The target is a cyclic nucleotide-binding domain-containing protein from Bacteroidota, possibly a single domain of it.

Target sequence: MILNVFYHLYFYYMQENVTCTKLLIMPNQLYHHIVKLVPAFEKEVEKVLPYFEKRSFPKDYILIKEGNMVDEFYFVLNGCLQIYFTDHSGSKNTIHFAIENWWVTEYNAFLGAPAAHFSIAALEETEVLFIKKEKFNEMLLDFPFMAIYFNKIHMRAYGAALQKQKTYAVTSKKDFHYYFCTHYPDLVKRFPDDVFASYIGISTEELAILNKNFRS

The site is largely helical, with contributions from strands and loops. The binder was a nanobody (VHH) of 121 residues.

Starting design: EVQLVESGGGVVQPGGSLRLSCAASGFSLSEADLYWYRQAAGIERELIASIEISDITYYVDSVKGRFTISRDNSENTMYLQMNSLRAEDTGLYYCAADKLLPFMQGSTTYWGQGTLVTVSS

Computed backbone of the complex, before any changes:
């Protein structure tokens, strides 16, 4: 297939239709994120981008709902997603967040489990790139360097999850709040108070007290 | 507050050398993957060199052999030594850091404001 004729014509067409160009050929943000982590493969990264599609969600939209099958993996371009579950009382319990340049899905369901155990929802207007499971598997076979990219992503994510588990076991909620607010003040500002309280594992009343004490 | 500040840019003749510095505050460079980017007029910002936390380095072909990225964790400063400069090296040079978040699944990217390098023939 010379010069990937269909790909080349598609790229040319998208340049003429400006509103769609960045969706299909060159989402600048994902390209740069991959290049940063696997720079030796820079010339190959452009070929991976067509596997992804762009989608936008309003605040409070549920991207993945507990109990549903999961077929999509998301890269956040702009915005903030909450990963949570709802307990028997109807209360949301925040496990994780995803902000710009982070990958997120319900991994066990994406890997093959029949149903999601967590929901994912937009905390603000959020724009993502997404890939369906079948295309994701195809991409990894066609472009094995992407397995190196995701290995770096997931090893960091796993290390962070273990550190958080340790912190929950040995660190007071007051000290966890202090650390987070000291080291990640811009990130803390992105979260509604109830969501951040849930993530730390305290009530909103307790968070208000800790916030007042942190500021004094 | 996390901040990256570049310095060392200026005007130089072809074949000359410059050393750029990127001073970090608000975090330790030992906790980050570090990058130099270049932006020529009218062109998108491009990665030209990187150094991982593990000190593994990468260079794009156009600068390999001429540029050297390094860091001094005791000074909390990253450097780009640029030798054998060419007219096409003219541009705005940015440092960037991916600060790893120990309790979160990802990192946050911080950028400097840029320092101008002009290679005039």

Numbering is sequential along each chain and follows no antibody scheme. The target's site includes basic K36, K152 and R156, acidic D186, and aromatic W102, F176, Y179, F180 and Y184. All structures and binding effects were computed, not measured.

## Round 1: L101->P and M104->L

In the binder's CDR3, L101 lay against target W102 and Y184, and M104 against target F97, W102, F180 and Y199. Swapping both gave a predicted gain, and the variant became the working design. P101 kept Y184, L104 kept F97 and W102, and both backbones hydrogen-bonded to target R156. A stiffer loop with a less flexible hydrophobic side chain may have presented its backbone better.

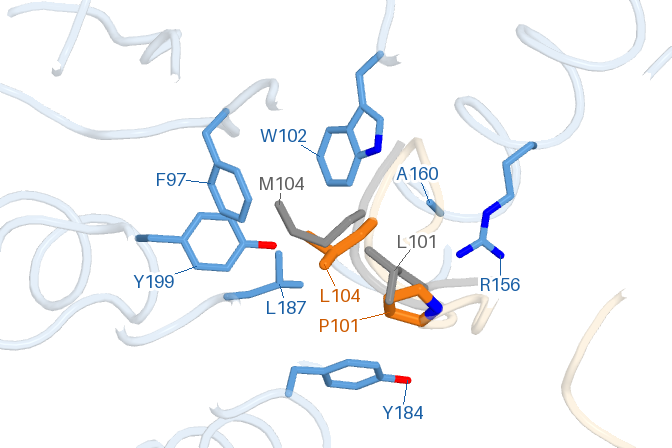
L101->P and M104->L near target F97, W102, R156 and Y184, with old side chains gray, new ones orange and target residues blue. Only one of the repeated predictions is pictured each time, with dashes for its possible hydrogen bonds; the text counts only contacts that most of the models share.

## Round 2: F103->L and Q105->S

F103 touched target K164, F176, Y179 and F180, while Q105 hydrogen-bonded to target H96 and the F97 backbone. Computed binding held about level, so neither swap was kept. In a shifted pose, S105 lost those bonds, but L103 retained much of the ring's packing, suggesting that an aliphatic side chain could serve there.

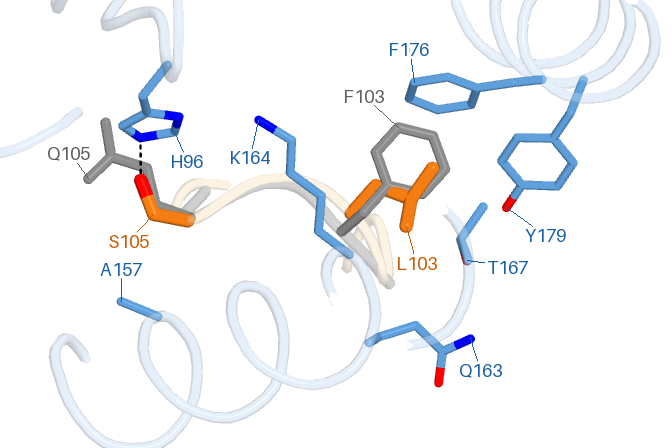
F103->L and Q105->S beside target H96, A157, F176 and Y179.

## Round 3: P101->R and F103->G

P101 had contacted target R156 and Y184, and F103 the aromatic patch around target F176. The pair was disfavored by the calculation and dropped. The pose moved, and R101 formed a salt bridge with target D186. That apparently could not offset the lost backbone bond to R156 and the packing that glycine gave up.

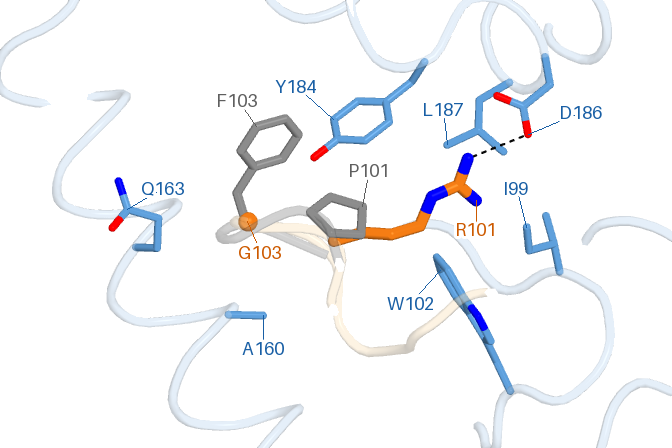
P101->R and F103->G near target A160, Y184 and D186.

## Round 4: D98->G and Y110->A

At the ends of CDR3, D98 formed a salt bridge with target K36, while Y110 had no lasting target contact. Predicted affinity was far lower, and the swaps were discarded. No reliable pose emerged, so loss of the bridge or of support for the loop remained only possible causes.

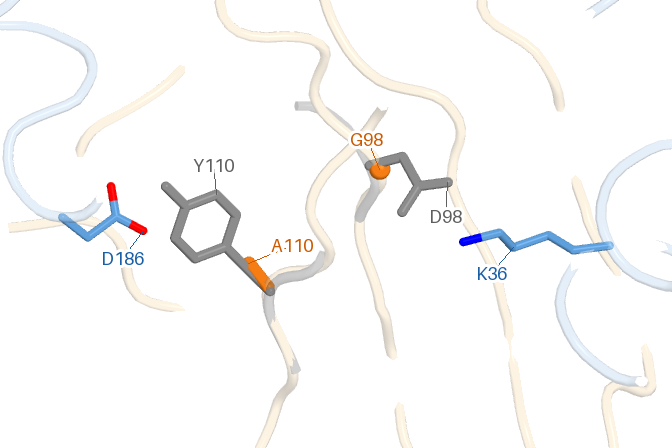
D98->G and Y110->A laid onto the earlier pose, with target K36 and D186.

## Round 5: L100->R and P101->L

L100 rested on target R156, to which the P101 backbone was hydrogen-bonded. The swaps were predicted to be harmless, though they were not adopted. R100 still lay against R156 despite their like charges, and L101 touched target W102 and Y184, perhaps making up for the lost bond.

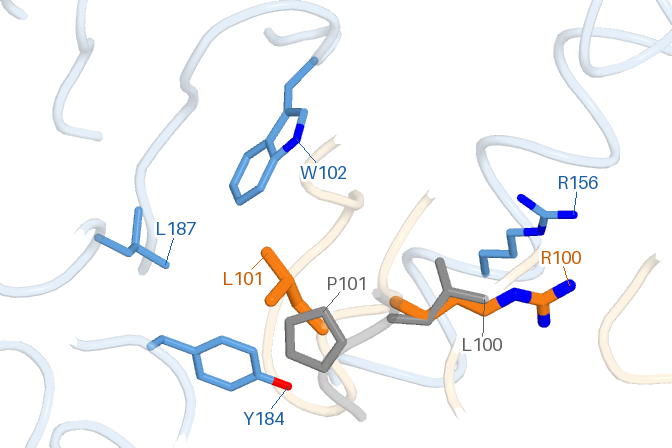
L100->R and P101->L beside target W102, R156 and Y184.

## Round 6: F103->I and T108->R

F103 sat on the target's aromatic patch, whereas T108, further along CDR3, only grazed target I99. Computed binding went up, and both swaps entered the working design. I103 kept the ring's partners and added target Q163 and Y184. R108 reached target D186 with a salt bridge and leaned on L187. Either the branched side chain's fit or the new charge pair could explain the gain.

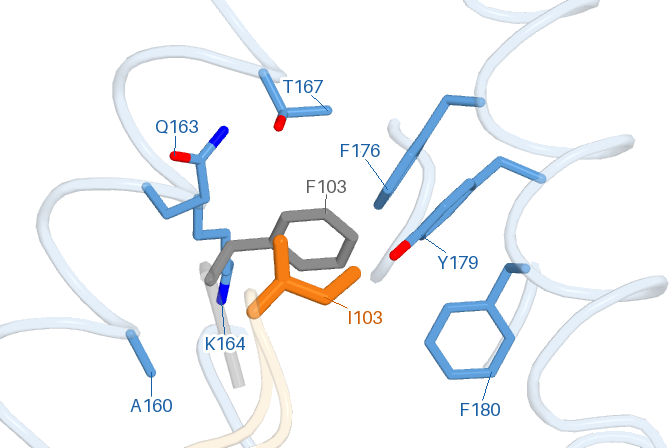
F103->I among target K164, F176, Y179 and F180.

## Round 7: Y35->D and S107->D

Y35 in CDR1 lay against target K36, and S107 in CDR3 hydrogen-bonded to target R156 and, through its backbone, W102. A large predicted loss ruled the pair out. D35 and D107 formed salt bridges with K36 and R156 respectively, but the pose shifted, and binder E44, E52 and T109 lost polar contacts. The new bridges probably did not repay that disruption or the cost of stripping water from the carboxylates.

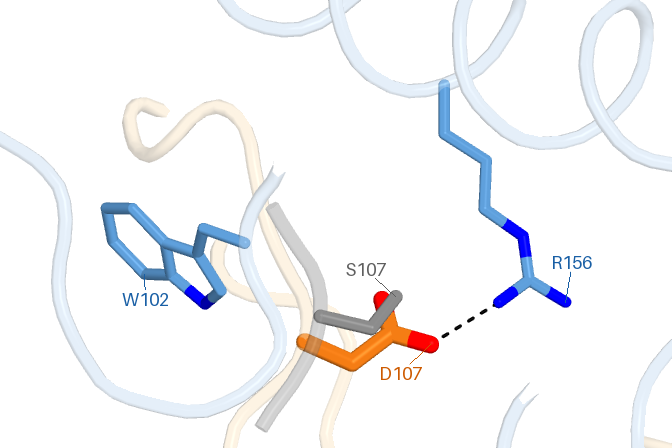
S107->D beside target W102 and R156.

## Round 8: Y35->L and L104->W

Y35 touched target K36, and L104 nestled among target W102, F180 and Y184. Predicted affinity was lower, leaving the working design unchanged. L35 still met K36, but W104 lay against target F176 and Y199 in an altered pose, and binder I103 lost F176. The bulky indole may have displaced its neighbor.

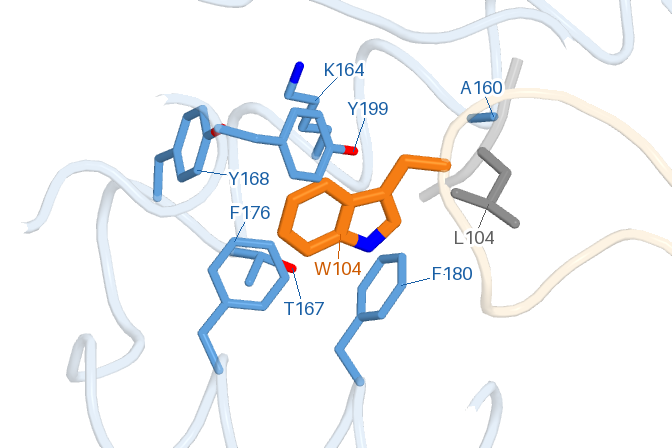
L104->W near target F176, F180 and Y199.

## Round 9: I103->G and S107->E

I103 covered the target's aromatic patch, and S107 bonded to target W102 and R156. The calculation showed no clear preference, and the swaps were set aside. With the pose shifted, G103 made only glancing contact, while E107 bridged to target K36 and R156 and hydrogen-bonded to H33. Polar gains may have balanced the lost packing.

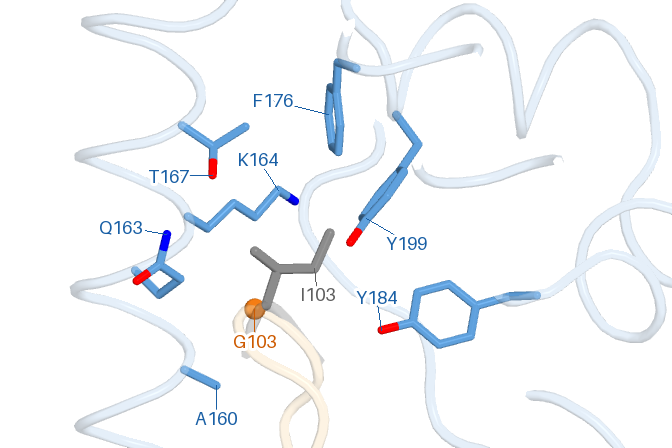
I103->G near target A160, Q163, K164 and Y199.

## Round 10: I103->T and R108->H

I103 lay on the aromatic patch, and R108 paired with target D186. Predicted affinity was about the same, so the working design stood. The binder settled differently, with T103 hydrogen-bonding to target Y184 and H108 to D186. Both retained some packing, which with these bonds plausibly replaced what was lost.

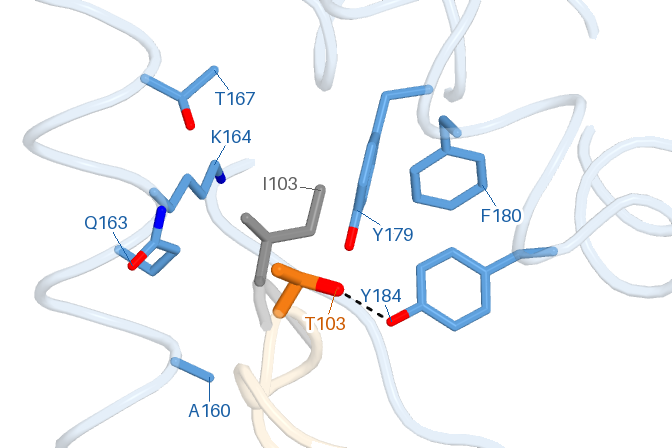
I103->T beside target Y179, F180 and Y184.

## Round 11: Y58->F and P102->K

Y58 in CDR2 rested on target P39 and A40, while P102 in CDR3 skimmed the surface around target Q163 and Y179. This pair was favored by the calculation and carried forward. F58 kept the same partners and K102 remained peripheral, so their own contacts did not explain the gain. Removing proline may have let the loop resettle: in the new pose, binder P101 reached target A160, L104 reached target L187, and R108 reached target I99.

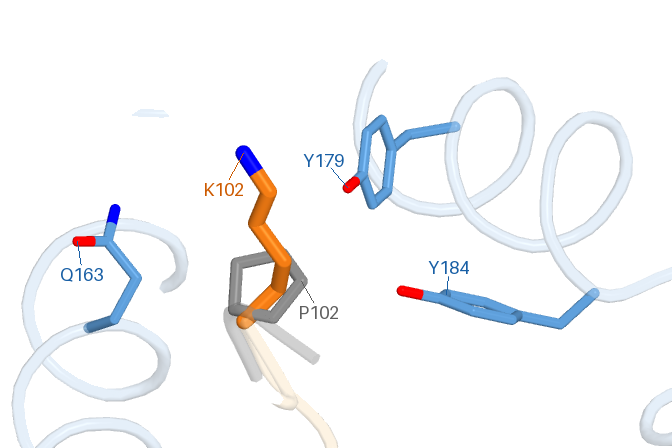
P102->K near target Q163, Y179 and Y184.

## Round 12: E52->Q and Q105->N

E52 in CDR2 made a salt bridge with target K152, and Q105 hydrogen-bonded to target H96. Computed binding went down, and neither swap was retained. Q52 held K152 by a hydrogen bond alone, and the shorter N105 touched H96 without bonding. The lost charge pair was a plausible cause, though it was not tested alone.

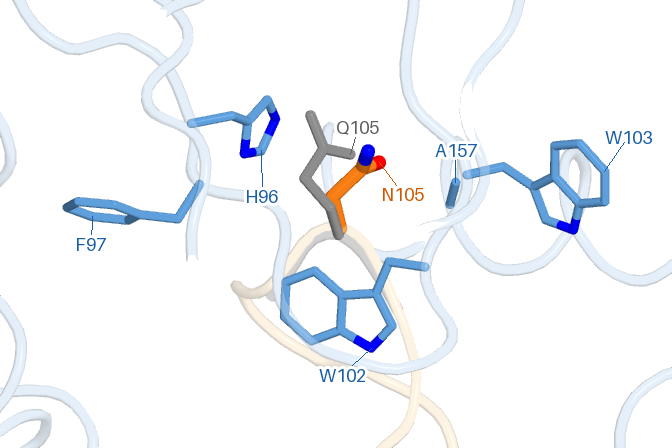
Q105->N beside target H96, F97 and W102.

## Round 13: D33->S and I103->R

D33 in CDR1 paired with target R156, and I103 touched target K164 and the aromatic patch. The swaps were predicted to be very harmful and were rejected. The variant could not be placed with confidence. Removing a salt bridge and bringing a positive charge toward K164 could each have contributed.

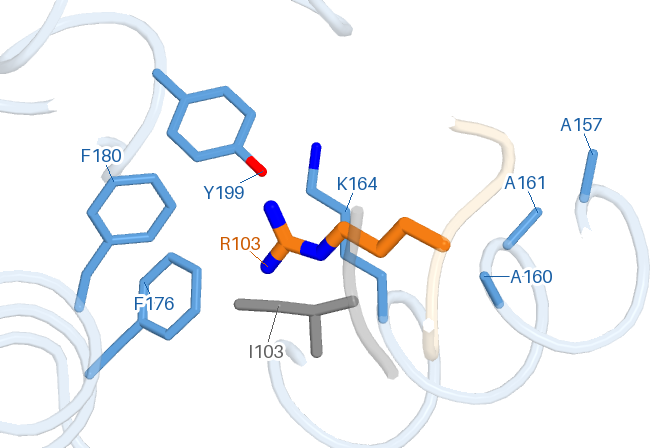
I103->R laid onto the earlier pose, near target K164, F176 and F180.

## Round 14: S107->D and R108->S

The S107 backbone bonded to target W102, while R108 engaged target I99, D186 and L187. The result was a predicted loss, and the working design stayed. D107 kept the backbone bond and gained a salt bridge with target K36, but S108 made no stable contact. Losing arginine's reach and charge likely outweighed the new bridge.

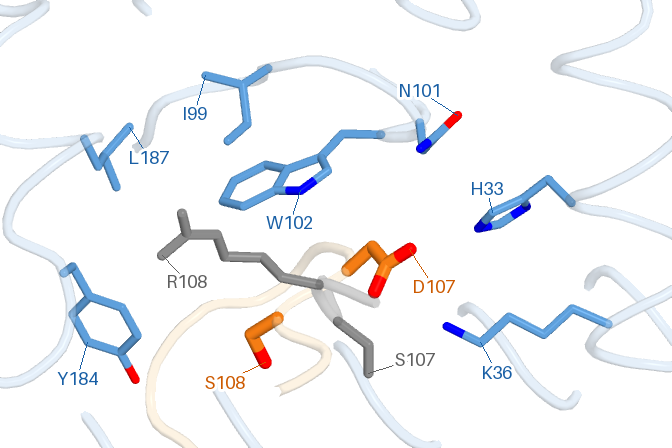
S107->D and R108->S near target K36, I99, W102 and L187.

## Round 15: K102->V and Q105->S

K102 only brushed the target, whereas Q105 lay against target H96 and W102. Predicted affinity was lower, so the pair was dropped. V102 touched target Q163 and S105 bonded to the target's F97 backbone, but binder I103 lost target F180 and Y184. Since serine had been tolerated in round 2, the thinner packing may have reflected this particular combination.

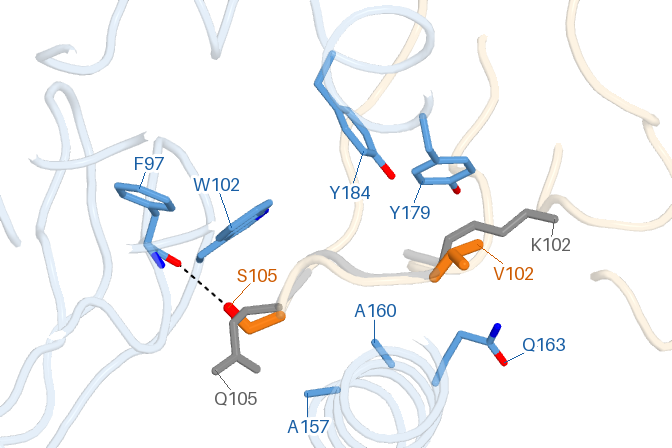
K102->V and Q105->S near target F97, W102 and Q163.

## Round 16: D98->G and I103->W

D98 paired with target K36, and I103 occupied the aromatic patch. Computed binding went down sharply, and the variant was discarded. There was no trustworthy pose to interpret. The resemblance to round 4 pointed toward D98->G, although tryptophan's bulk may have added to the damage.

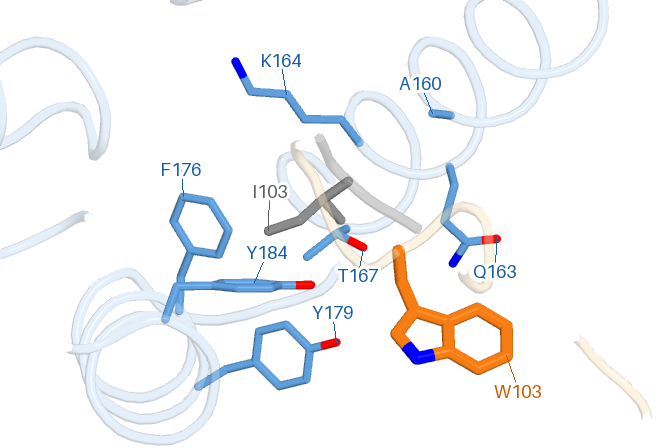
I103->W laid onto the earlier pose, among target K164, F176, Y179 and Y184.

## Round 17: K102->R and Q105->P

K102 sat at the interface's edge, and Q105 hydrogen-bonded to target H96. The swaps were predicted to be roughly neutral and were not kept. R102 stayed peripheral, while P105 lay against target H96 and W102 without the bond, suggesting that it was dispensable.

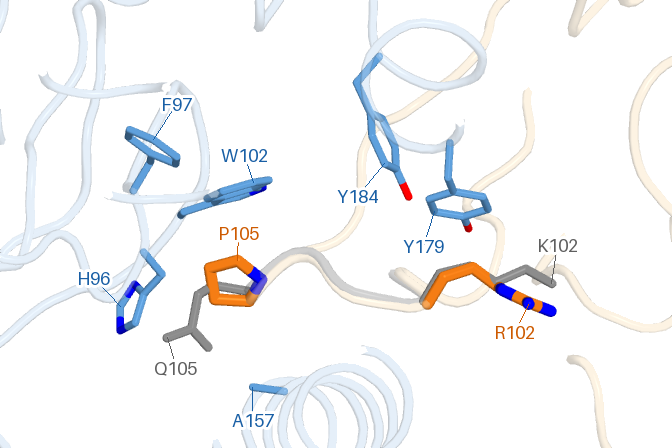
K102->R and Q105->P near target H96, W102, Y179 and Y184.

## Round 18: K102->F and L104->N

K102 made little contact, while L104 sat among target W102, F180, Y184 and L187. The calculation strongly disfavored the pair. The pose changed, with F102 lying on target F176 and Y179 as binder I103 lost target K164 and F176. N104 bonded to the target's F97 backbone but kept only W102 of leucine's partners. A polar side chain in a hydrophobic spot, competition for the aromatic patch, or both were probably responsible.

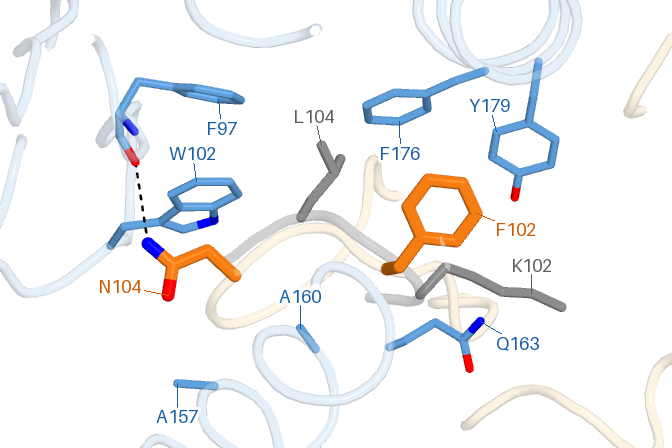
K102->F and L104->N near target F97, W102, F176 and Y179.

## The final design and what the target wants

The working design from round 11 was the best overall, with predicted affinity far higher than at the start. It carried Y58->F, L101->P, P102->K, F103->I, M104->L and T108->R.

Final design: EVQLVESGGGVVQPGGSLRLSCAASGFSLSEADLYWYRQAAGIERELIASIEISDITFYVDSVKGRFTISRDNSENTMYLQMNSLRAEDTGLYYCAADKLPKILQGSRTYWGQGTLVTVSS

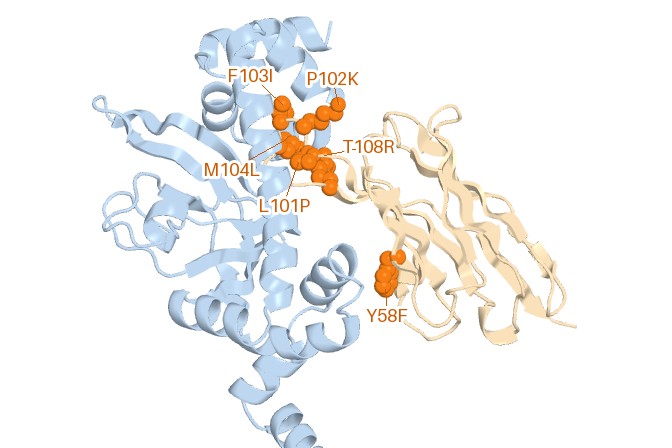
The whole final complex, with the target pale blue, the binder pale orange and side chains that differ from the start as orange spheres.

The predictions favored a hydrophobic CDR3 center surrounded by complementary charges, although paired swaps left each residue's share uncertain. At the center, they favored leucine at binder position 104 against target W102 and F180, and isoleucine at 103 on the aromatic patch. Around it, they favored arginine at 108 for target D186, and acidic residues at 33, 52 and 98 for target R156, K152 and K36 respectively. The best design also had proline at 101 and aromatic rings at 35 and 58, against target K36 and P39.

Binder position 102 accepted lysine or arginine, 105 accepted proline, and 103 tolerated smaller residues in some pairings. The changes to avoid, judging by the predicted losses, were removing those acids or Y35, cutting 108 back to serine, and placing arginine or tryptophan at 103, tryptophan or asparagine at 104, or aspartate at 107. An added salt bridge brought no predicted gain when established contacts were given up for it.